Substitutions in a nanobody against a DUF2849 domain protein

A tryptophan on a helix, close to an exposed strand edge and the start of the chain, was the landmark of this site. The target was a DUF2849 domain-containing protein from Mycobacteriaceae, and the binder was a 124-residue nanobody. All structures and binding effects were computed, and none was tested by experiment.

Target sequence: MSAHRIDGQLYAIANAGWKHNFRDGAEAQVVYAGKTTPMRGELISDPASVGELAHRCAESYGVKRAQTMLGLKFREPRMPTVEEFADAAAREKIAAIRFTAVH

Starting nanobody: DVQLVESGGGLVQPGGSLRLSCAYSGSSFRLFAVDWYRQAPGKERELVAGIEIAGGNRADSTNYADSVKGRFTISRDSAKNTVYLQMNSLKPEDTAVYYCNAFFGSRRSAILYWGQGTQVTVSS

Predicted structure:
Amino acid sequence: MSAHRIDGQLYAIANAGWKHNFRDGAEAQVVYAGKTTPMRGELISDPASVGELAHRCAESYGVKRAQTMLGLKFREPRMPTVEEFADAAAREKIAAIRFTAVH
Amino acid sequence: DVQLVESGGGLVQPGGSLRLSCAYSGSSFRLFAVDWYRQAPGKERELVAGIEIAGGNRADSTNYADSVKGRFTISRDSAKNTVYLQMNSLKPEDTAVYYCNAFFGSRRSAILYWGQGTQVTVSS
Repeated sequence: MSAHRIDGQLYAIANAGWKHNFRDGAEAQVVYAGKTTPMRGELISDPASVGELAHRCAESYGVKRAQTMLGLKFREPRMPTVEEFADAAAREKIAAIRFTAVH
Repeated sequence: DVQLVESGGGLVQPGGSLRLSCAYSGSSFRLFAVDWYRQAPGKERELVAGIEIAGGNRADSTNYADSVKGRFTISRDSAKNTVYLQMNSLKPEDTAVYYCNAFFGSRRSAILYWGQGTQVTVSS
């Protein structure tokens, strides 16, 4: 699992079995700087949406680091397209969790 | 009832080593993953290393930033409820506050816990 912040939003990306805990949304807490913030975690499993998120993360890391940070192996020594990330997400059943604050 | 305690930071000369510890406790939550991040002054927080805890008899999965690969090693001692970051061949550019980020889960609840941070300073 890896935590990513994109445009001020917190995400987790992984293919481990824990993702099913968020299938219908789940309570979460983020504990940071001694402060506990209640949140809701929502599953993003649509391959196109996961592919777009993974591509944005990969651009921020660069082609070499992205493989390590996302746990993916690229077929070519170049940045994959969004569509290639989406295909990999579908094939490997990769998902993301979006964490949003609860009022 | 989950707690996370970081330790092991300090001042070290270039080429030296430090071992950071991320110790956790909490009886009702399972540890799924630990990531180490670092943040130098005026810079964005960056991922350094991560470990995903495998279930059953599968091996844990690890990953590293290119800047630390070959020098840093993330590992876990489940008997001590601790994840380690062994940092060897330290360089001045490794100077930062290091944060342990742990992901815990139970049946329908989760905790993403950030440690308070531990300062690592590499200076001659």

Residues were numbered sequentially along each chain, not by an antibody scheme. The binder's CDR3 loop and adjoining framework paired with the target strand, through backbone hydrogen bonds from binder A110, L112 and W114 to target E27, Q29 and V31. Binder F32 in CDR1 and F103 in CDR3 lay against the tryptophan, W18, while E52 in CDR2 met target M1. Each variant was made by substitutions in the template, meaning the best binder so far.

1. F103L/L112F had no predicted net effect on binding. In CDR3, the smaller leucine at 103 kept target W18 but gave up M1, F22 and F99. The larger phenylalanine at 112 retained the strand pairing and added target M1 and A3 to its contacts with L10 and V30. One substitution may have offset the other, and the template stayed as it was.

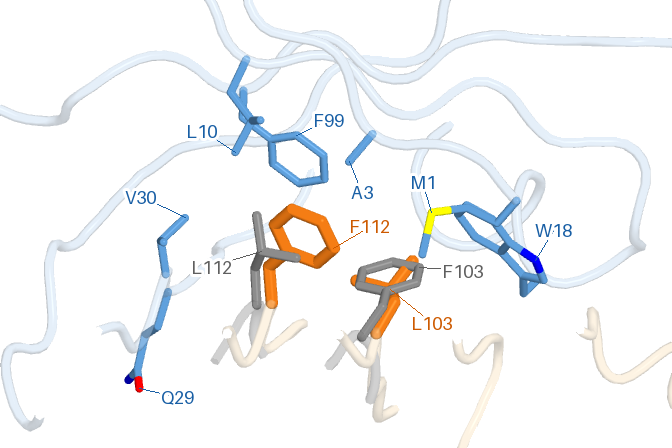
F103L and L112F near target M1, L10, W18 and V30, with old side chains gray, new ones orange and target residues blue. Only one of the repeated predictions is pictured each time, with dashes for its possible hydrogen bonds; a bond that most other predictions lack is treated as absent in the text.

2. Once E52W/R108F/L112I was made, the binder was expected to grip far more loosely than the template. Binder E52 had hydrogen-bonded to the backbone of target M1, R108 in CDR3 had grazed target D24 to E27, and L112 had rested on target L10 and V30. The variant could not be placed reliably. Tryptophan may have been too bulky at 52, though it was not tested alone.

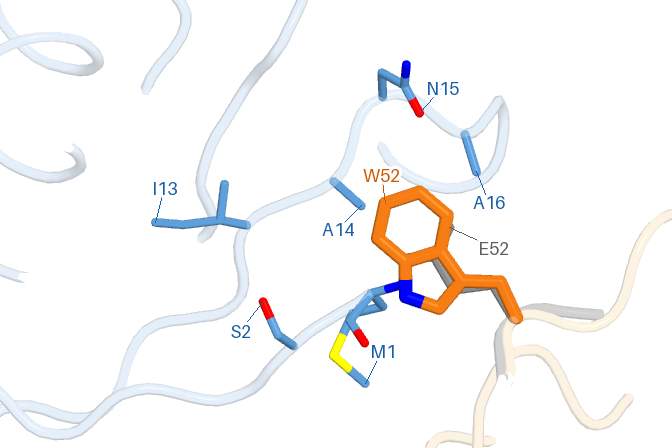
E52W laid onto the template's pose, beside target M1, S2 and A14.

3. Against the template, F103V/Y113H was predicted to leave a poorer binder. The old CDR3 rings had covered target M1, W18, F22 and F99 from position 103, and target V31 from 113. A short valine and a more polar histidine plausibly offered less nonpolar surface, but no dependable model of the complex emerged to show it.

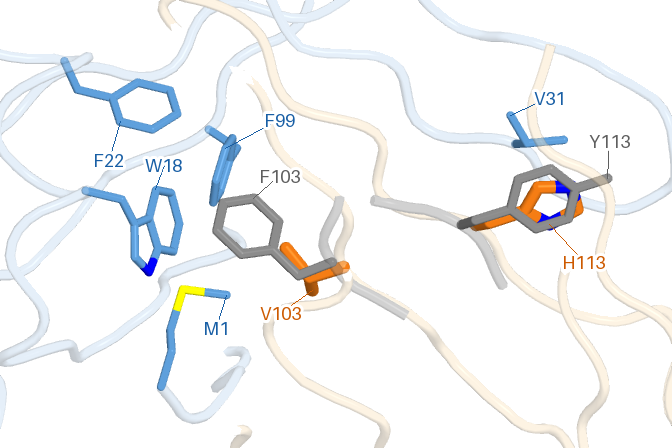
F103V and Y113H with target M1, W18, F22, V31 and F99.

4. Introduced into the template, E52W/F103L/I111P produced a large predicted loss in binding. The binding geometry was uncertain. Tryptophan again replaced the glutamate beside target M1, and leucine shrank the side chain on target W18. Binder I111 had lain on target Q29 within the paired strand, whose shape proline could have distorted.

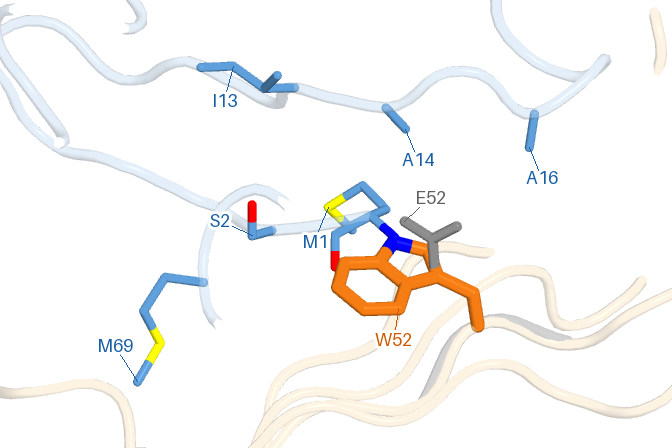
E52W superposed on the template's pose, near target M1, A14, A16 and M69.

5. F32V/S109G/Y113F was computed to be unfavorable for binding. Binder F32 had leaned on target W18, S109 had brushed target E27, and Y113 had covered target V31. With no trustworthy placement, the cause stayed open: losing the ring at 32 and loosening CDR3 with glycine were both candidates.

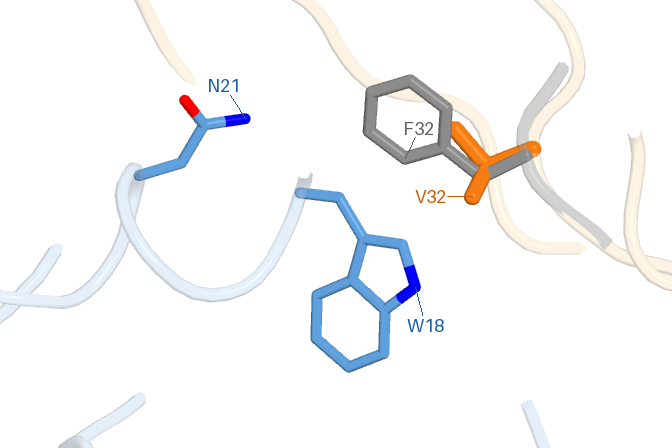
F32V set on the template's pose, next to target W18 and N21.

6. With F32I/R108Y/S109Y, the modelled grip was far looser than the template's. Isoleucine removed the ring facing target W18, and two large aromatics replaced CDR3 residues that had only skimmed the acidic target stretch from D24 to E27. Either change might have fitted badly, but the new contacts could not be established.

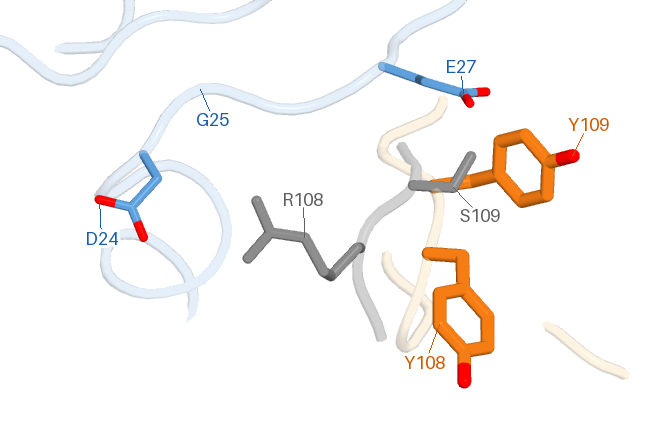
R108Y and S109Y laid onto the template's pose, by target D24, G25 and E27.

7. Against the template, F32Y/R108K/S109K was predicted to make a better binder. Tyrosine kept a ring on target W18 and added a hydrogen bond to N21. Binder K108 formed a backbone hydrogen bond with target E27, K109 settled against target E27 and Q29, and framework R45 gained a backbone hydrogen bond to target R65. Flexible, positive lysines plausibly suited this acidic stretch. All three substitutions entered the template and shared the credit.

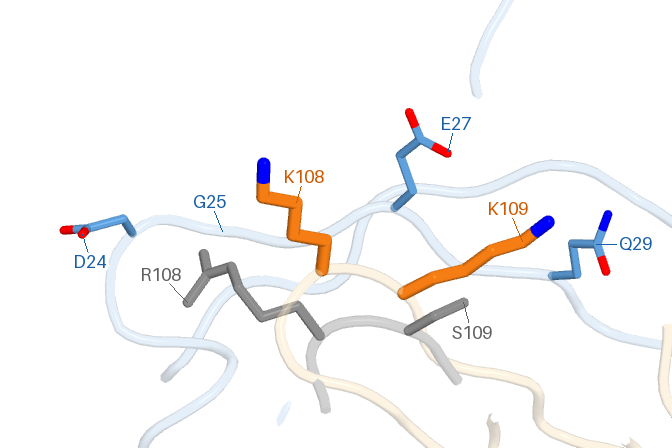
R108K and S109K with target D24, G25, E27 and Q29.

8. Introduced into the new template, I53V/A54Q/F103I produced no net change in predicted binding. The two new CDR2 residues made only glancing contact around target A16. Isoleucine at 103 held target M1 and W18 without reaching F22 or F99, and binder E52 lost its hydrogen bond to target M1. The ring at 103 seemed dispensable, but the variant was not kept.

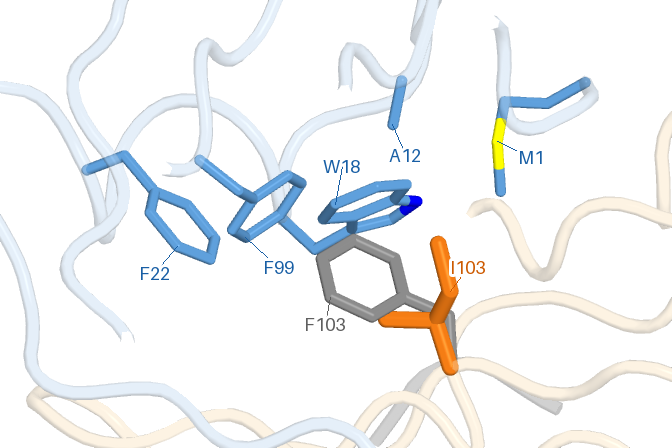
F103I among target M1, A12, W18, F22 and F99.

9. I53L/K108I/Y113G was predicted to be strongly unfavorable. Leucine at 53 had no lasting partner, isoleucine at 108 lost the backbone bond to target E27, and glycine at 113 left target V31 almost uncovered. Binder W114 gained a backbone bond to target A33, while E52 lost one to target N15. Weakening both ends of the paired segment was a likely cause.

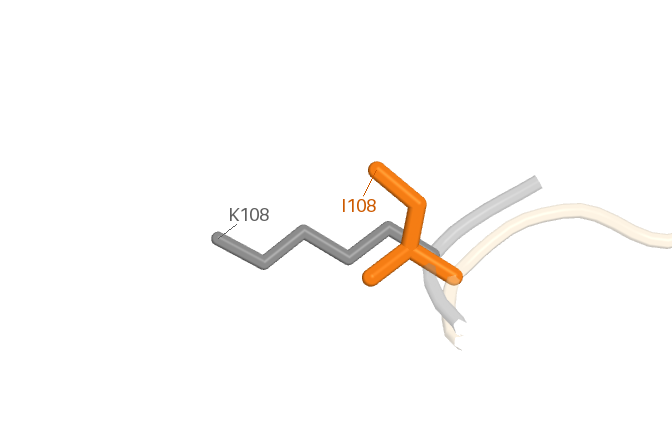
K108I, with no target residue close enough to be drawn.

10. Once R30S/R58K was made, the binder was expected to grip more tightly than the template. Neither position, in CDR1 and CDR2 respectively, touched the target steadily before or after, so direct contacts did not explain the gain. Elsewhere, binder Y32, D35 and L47 picked up target F22, S2 and M1 respectively, while losses included the salt bridge from binder E44 to target R65. Both substitutions were carried forward.

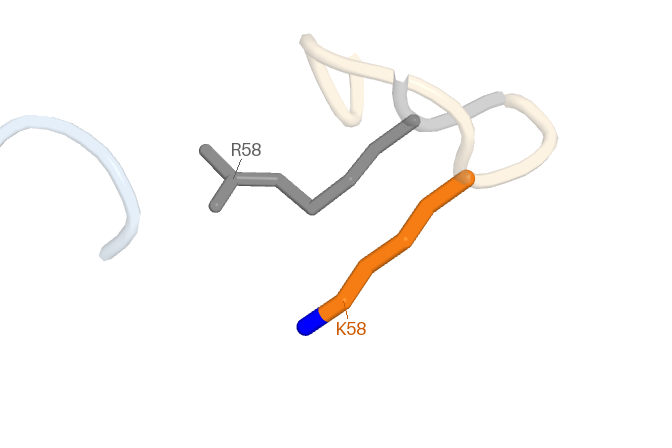
R58K, with no target residue within drawing distance.

11. Against this template, I53V/F103I was predicted to leave binding essentially unchanged. Binder F103 had by now shifted onto target A12, A14 and W18, and isoleucine only brushed A12 and W18. Valine at 53 stayed peripheral. Restored framework bonds to target A3 and R65 may have compensated for the lighter packing. The template was retained.

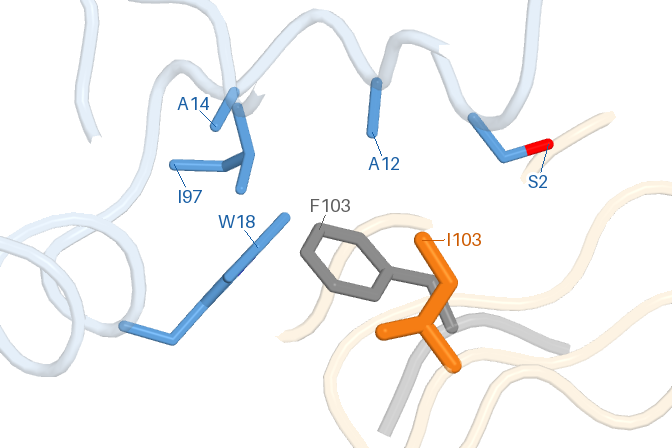
F103I beside target S2, A12, A14, W18 and I97.

12. Introduced into the template, Y32W/G55E/F103L produced a loss in computed binding. Tryptophan at 32 still covered target W18 and F22 but lacked tyrosine's hydrogen bond to N21. Glutamate at 55 in CDR2 scarcely reached target G17 and W18, and leucine at 103 traded target A12 and A14 for M1. The missing hydrogen bond was one possible cause.

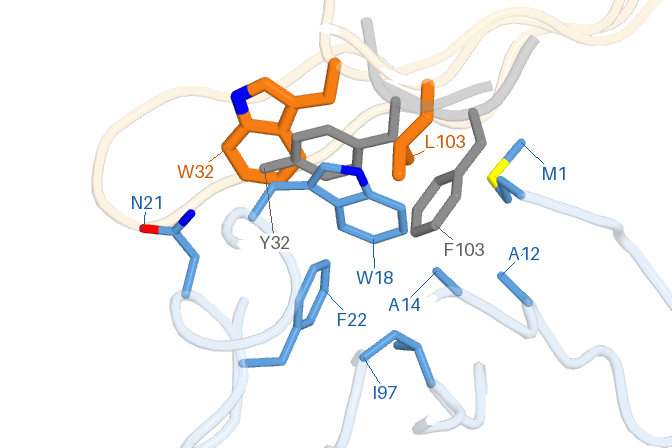
Y32W and F103L with target M1, A12, A14, W18, N21 and F22.

13. V34A/F103I/Y113I was favorable in the prediction. Isoleucine at 103 sat against target M1 and W18, isoleucine at 113 kept target V31 covered, and alanine at 34 in CDR1 just reached target M1. Binder A33 gained packing against target M1 and W18, although binder Y32 left target F22. Because F103I had appeared in two neutral variants, the gain may have involved the smaller residue at 34 or the strand-favoring isoleucine at 113. All three joined the template.

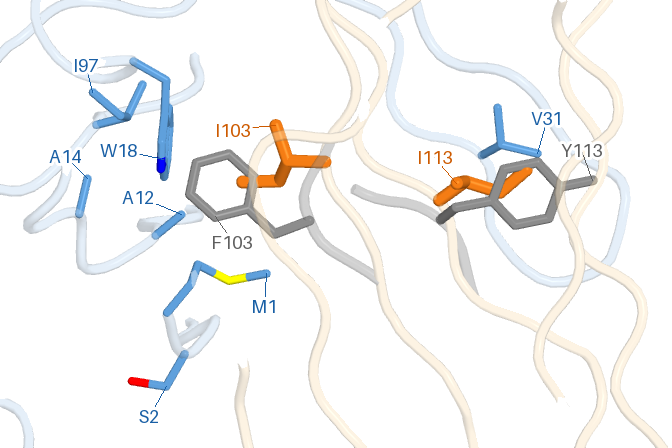
F103I and Y113I near target M1, A12, A14, W18 and V31.

14. Once Y32W/I103F/K108G was made, the expected grip was far looser than the template's. The larger rings reached more of the target, both touching F22 and the phenylalanine adding F99. However, position 32 lost its hydrogen bond to target N21, and glycine kept the backbone bond to target E27 but removed a salt bridge that K108 now made with target D24. Extra packing apparently could not replace these polar contacts.

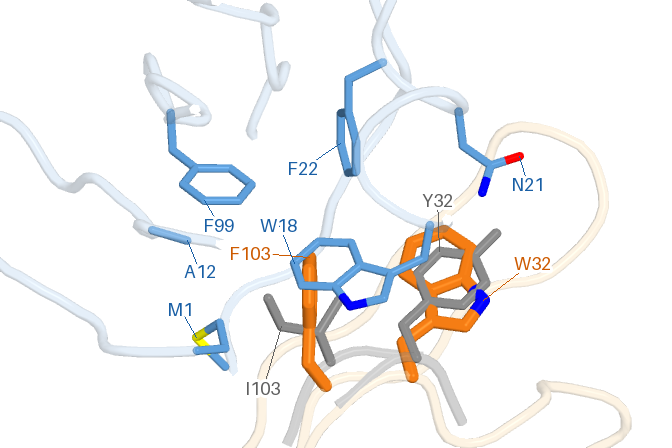
Y32W and I103F among target M1, W18, N21, F22 and F99.

15. Against the template, A34Y/L112D was predicted to leave a much poorer binder. Binder L112 had nestled among target L10, V30 and F99, where burying a charged aspartate would be costly. Tyrosine at 34 might also have crowded the space near target M1. Both ideas remained inferences, since the variant had no reliable bound arrangement.

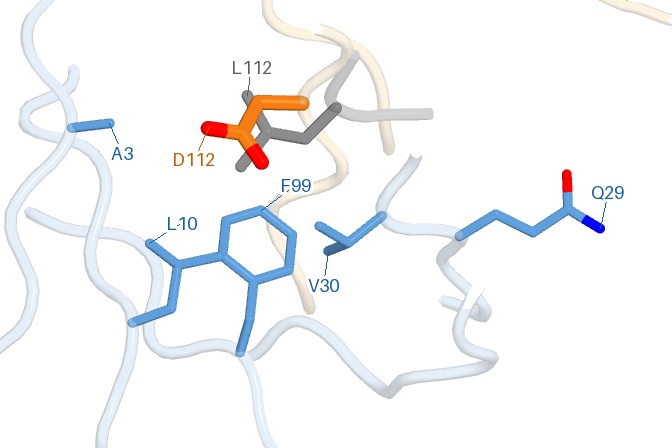
L112D laid onto the template's pose, among target A3, L10, Q29, V30 and F99.

16. Introduced into the template, E52T/I53S/I111G produced a large loss in modelled binding. Binder E52 had come to hydrogen-bond with the target backbone at N15 and A16 and with the side chains of N15 and W18, whereas the shorter threonine merely grazed them. Positions 53 and 111 made slight contact before and after. The lost network was the clearest explanation, though glycine could also have destabilized the CDR3 strand.

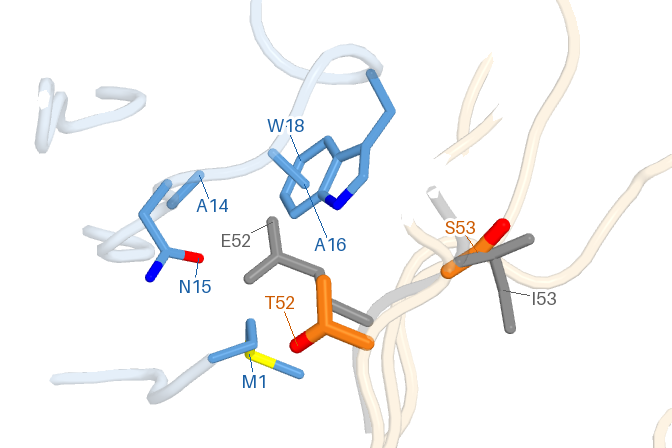
E52T and I53S beside target M1, A14, N15, A16 and W18.

17. Y32A/A102T/L112M was computed to be strongly unfavorable. Alanine at 32 still touched target W18 but lost the hydrogen bond to N21, and threonine at 102 in CDR3 gave up a faint contact with target M1. Methionine at 112 preserved leucine's partners. The contacts pointed toward the missing tyrosine without excluding the other substitutions.

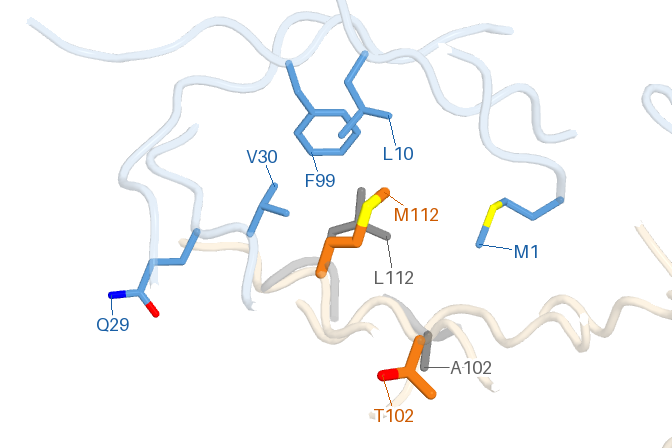
A102T and L112M with target M1, L10, Q29, V30 and F99.

18. With A33V/D35I/E52Y, the binder was expected to hold the target far more loosely than the template did. In CDR1, valine at 33 kept target M1 and W18, while position 35 moved from target M1 to S2. Tyrosine at 52 rested on target M1 and made none of glutamate's hydrogen bonds, again suggesting that this spot needed their polar chemistry. Binder K108 also lost its salt bridge to target D24.

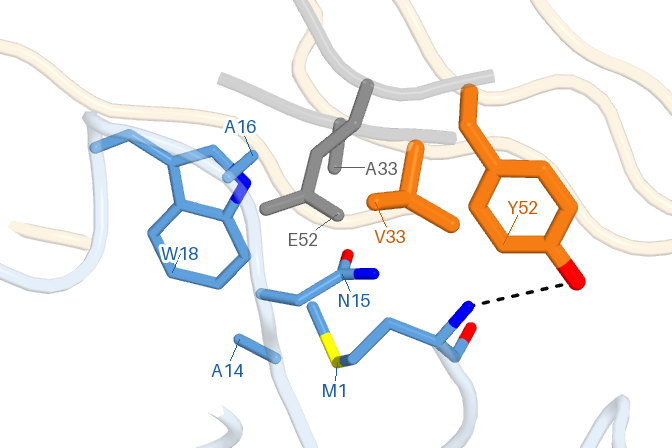
A33V and E52Y near target M1, A14, N15, A16 and W18.

The best design was variant 13, which carried R30S/F32Y/V34A/R58K/F103I/R108K/S109K/Y113I relative to the start. It was predicted to bind far better than the starting nanobody, and its interface was modelled with confidence.

Final sequence: DVQLVESGGGLVQPGGSLRLSCAYSGSSFSLYAADWYRQAPGKERELVAGIEIAGGNKADSTNYADSVKGRFTISRDSAKNTVYLQMNSLKPEDTAVYYCNAIFGSRKKAILIWGQGTQVTVSS

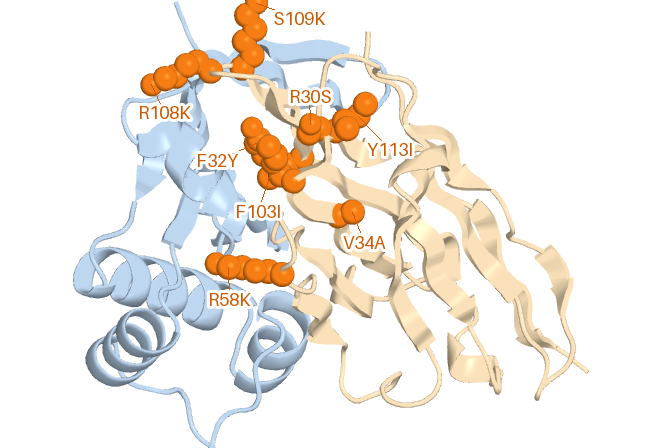
The whole final complex, with the target pale blue, the binder pale orange and side chains that differ from the start as orange spheres.

The predictions favored a binder that paired its backbone with target E27, Q29 and V31 through positions 108, 110, 112 and 114. Along that strand they favored lysines at 108 and 109 beside target D24 and E27, a hydrophobic residue such as leucine at 112 against target L10, V30 and F99, and isoleucine or tyrosine at 113 over target V31. Around target W18 they favored tyrosine at binder position 32, which also bonded to target N21, and glutamate at 52 to accept hydrogen bonds. Position 103 tolerated phenylalanine, leucine or isoleucine in suitable combinations. In the framework, binder E44 and D66 added salt bridges to target R65 and K73, though neither was varied.

The substitutions to avoid, all judged in combination with others, were replacement of binder E52, a small aliphatic residue or tryptophan at 32, a negative charge at 112, hydrophobic residues at 108, and glycine or proline along the paired CDR3 segment.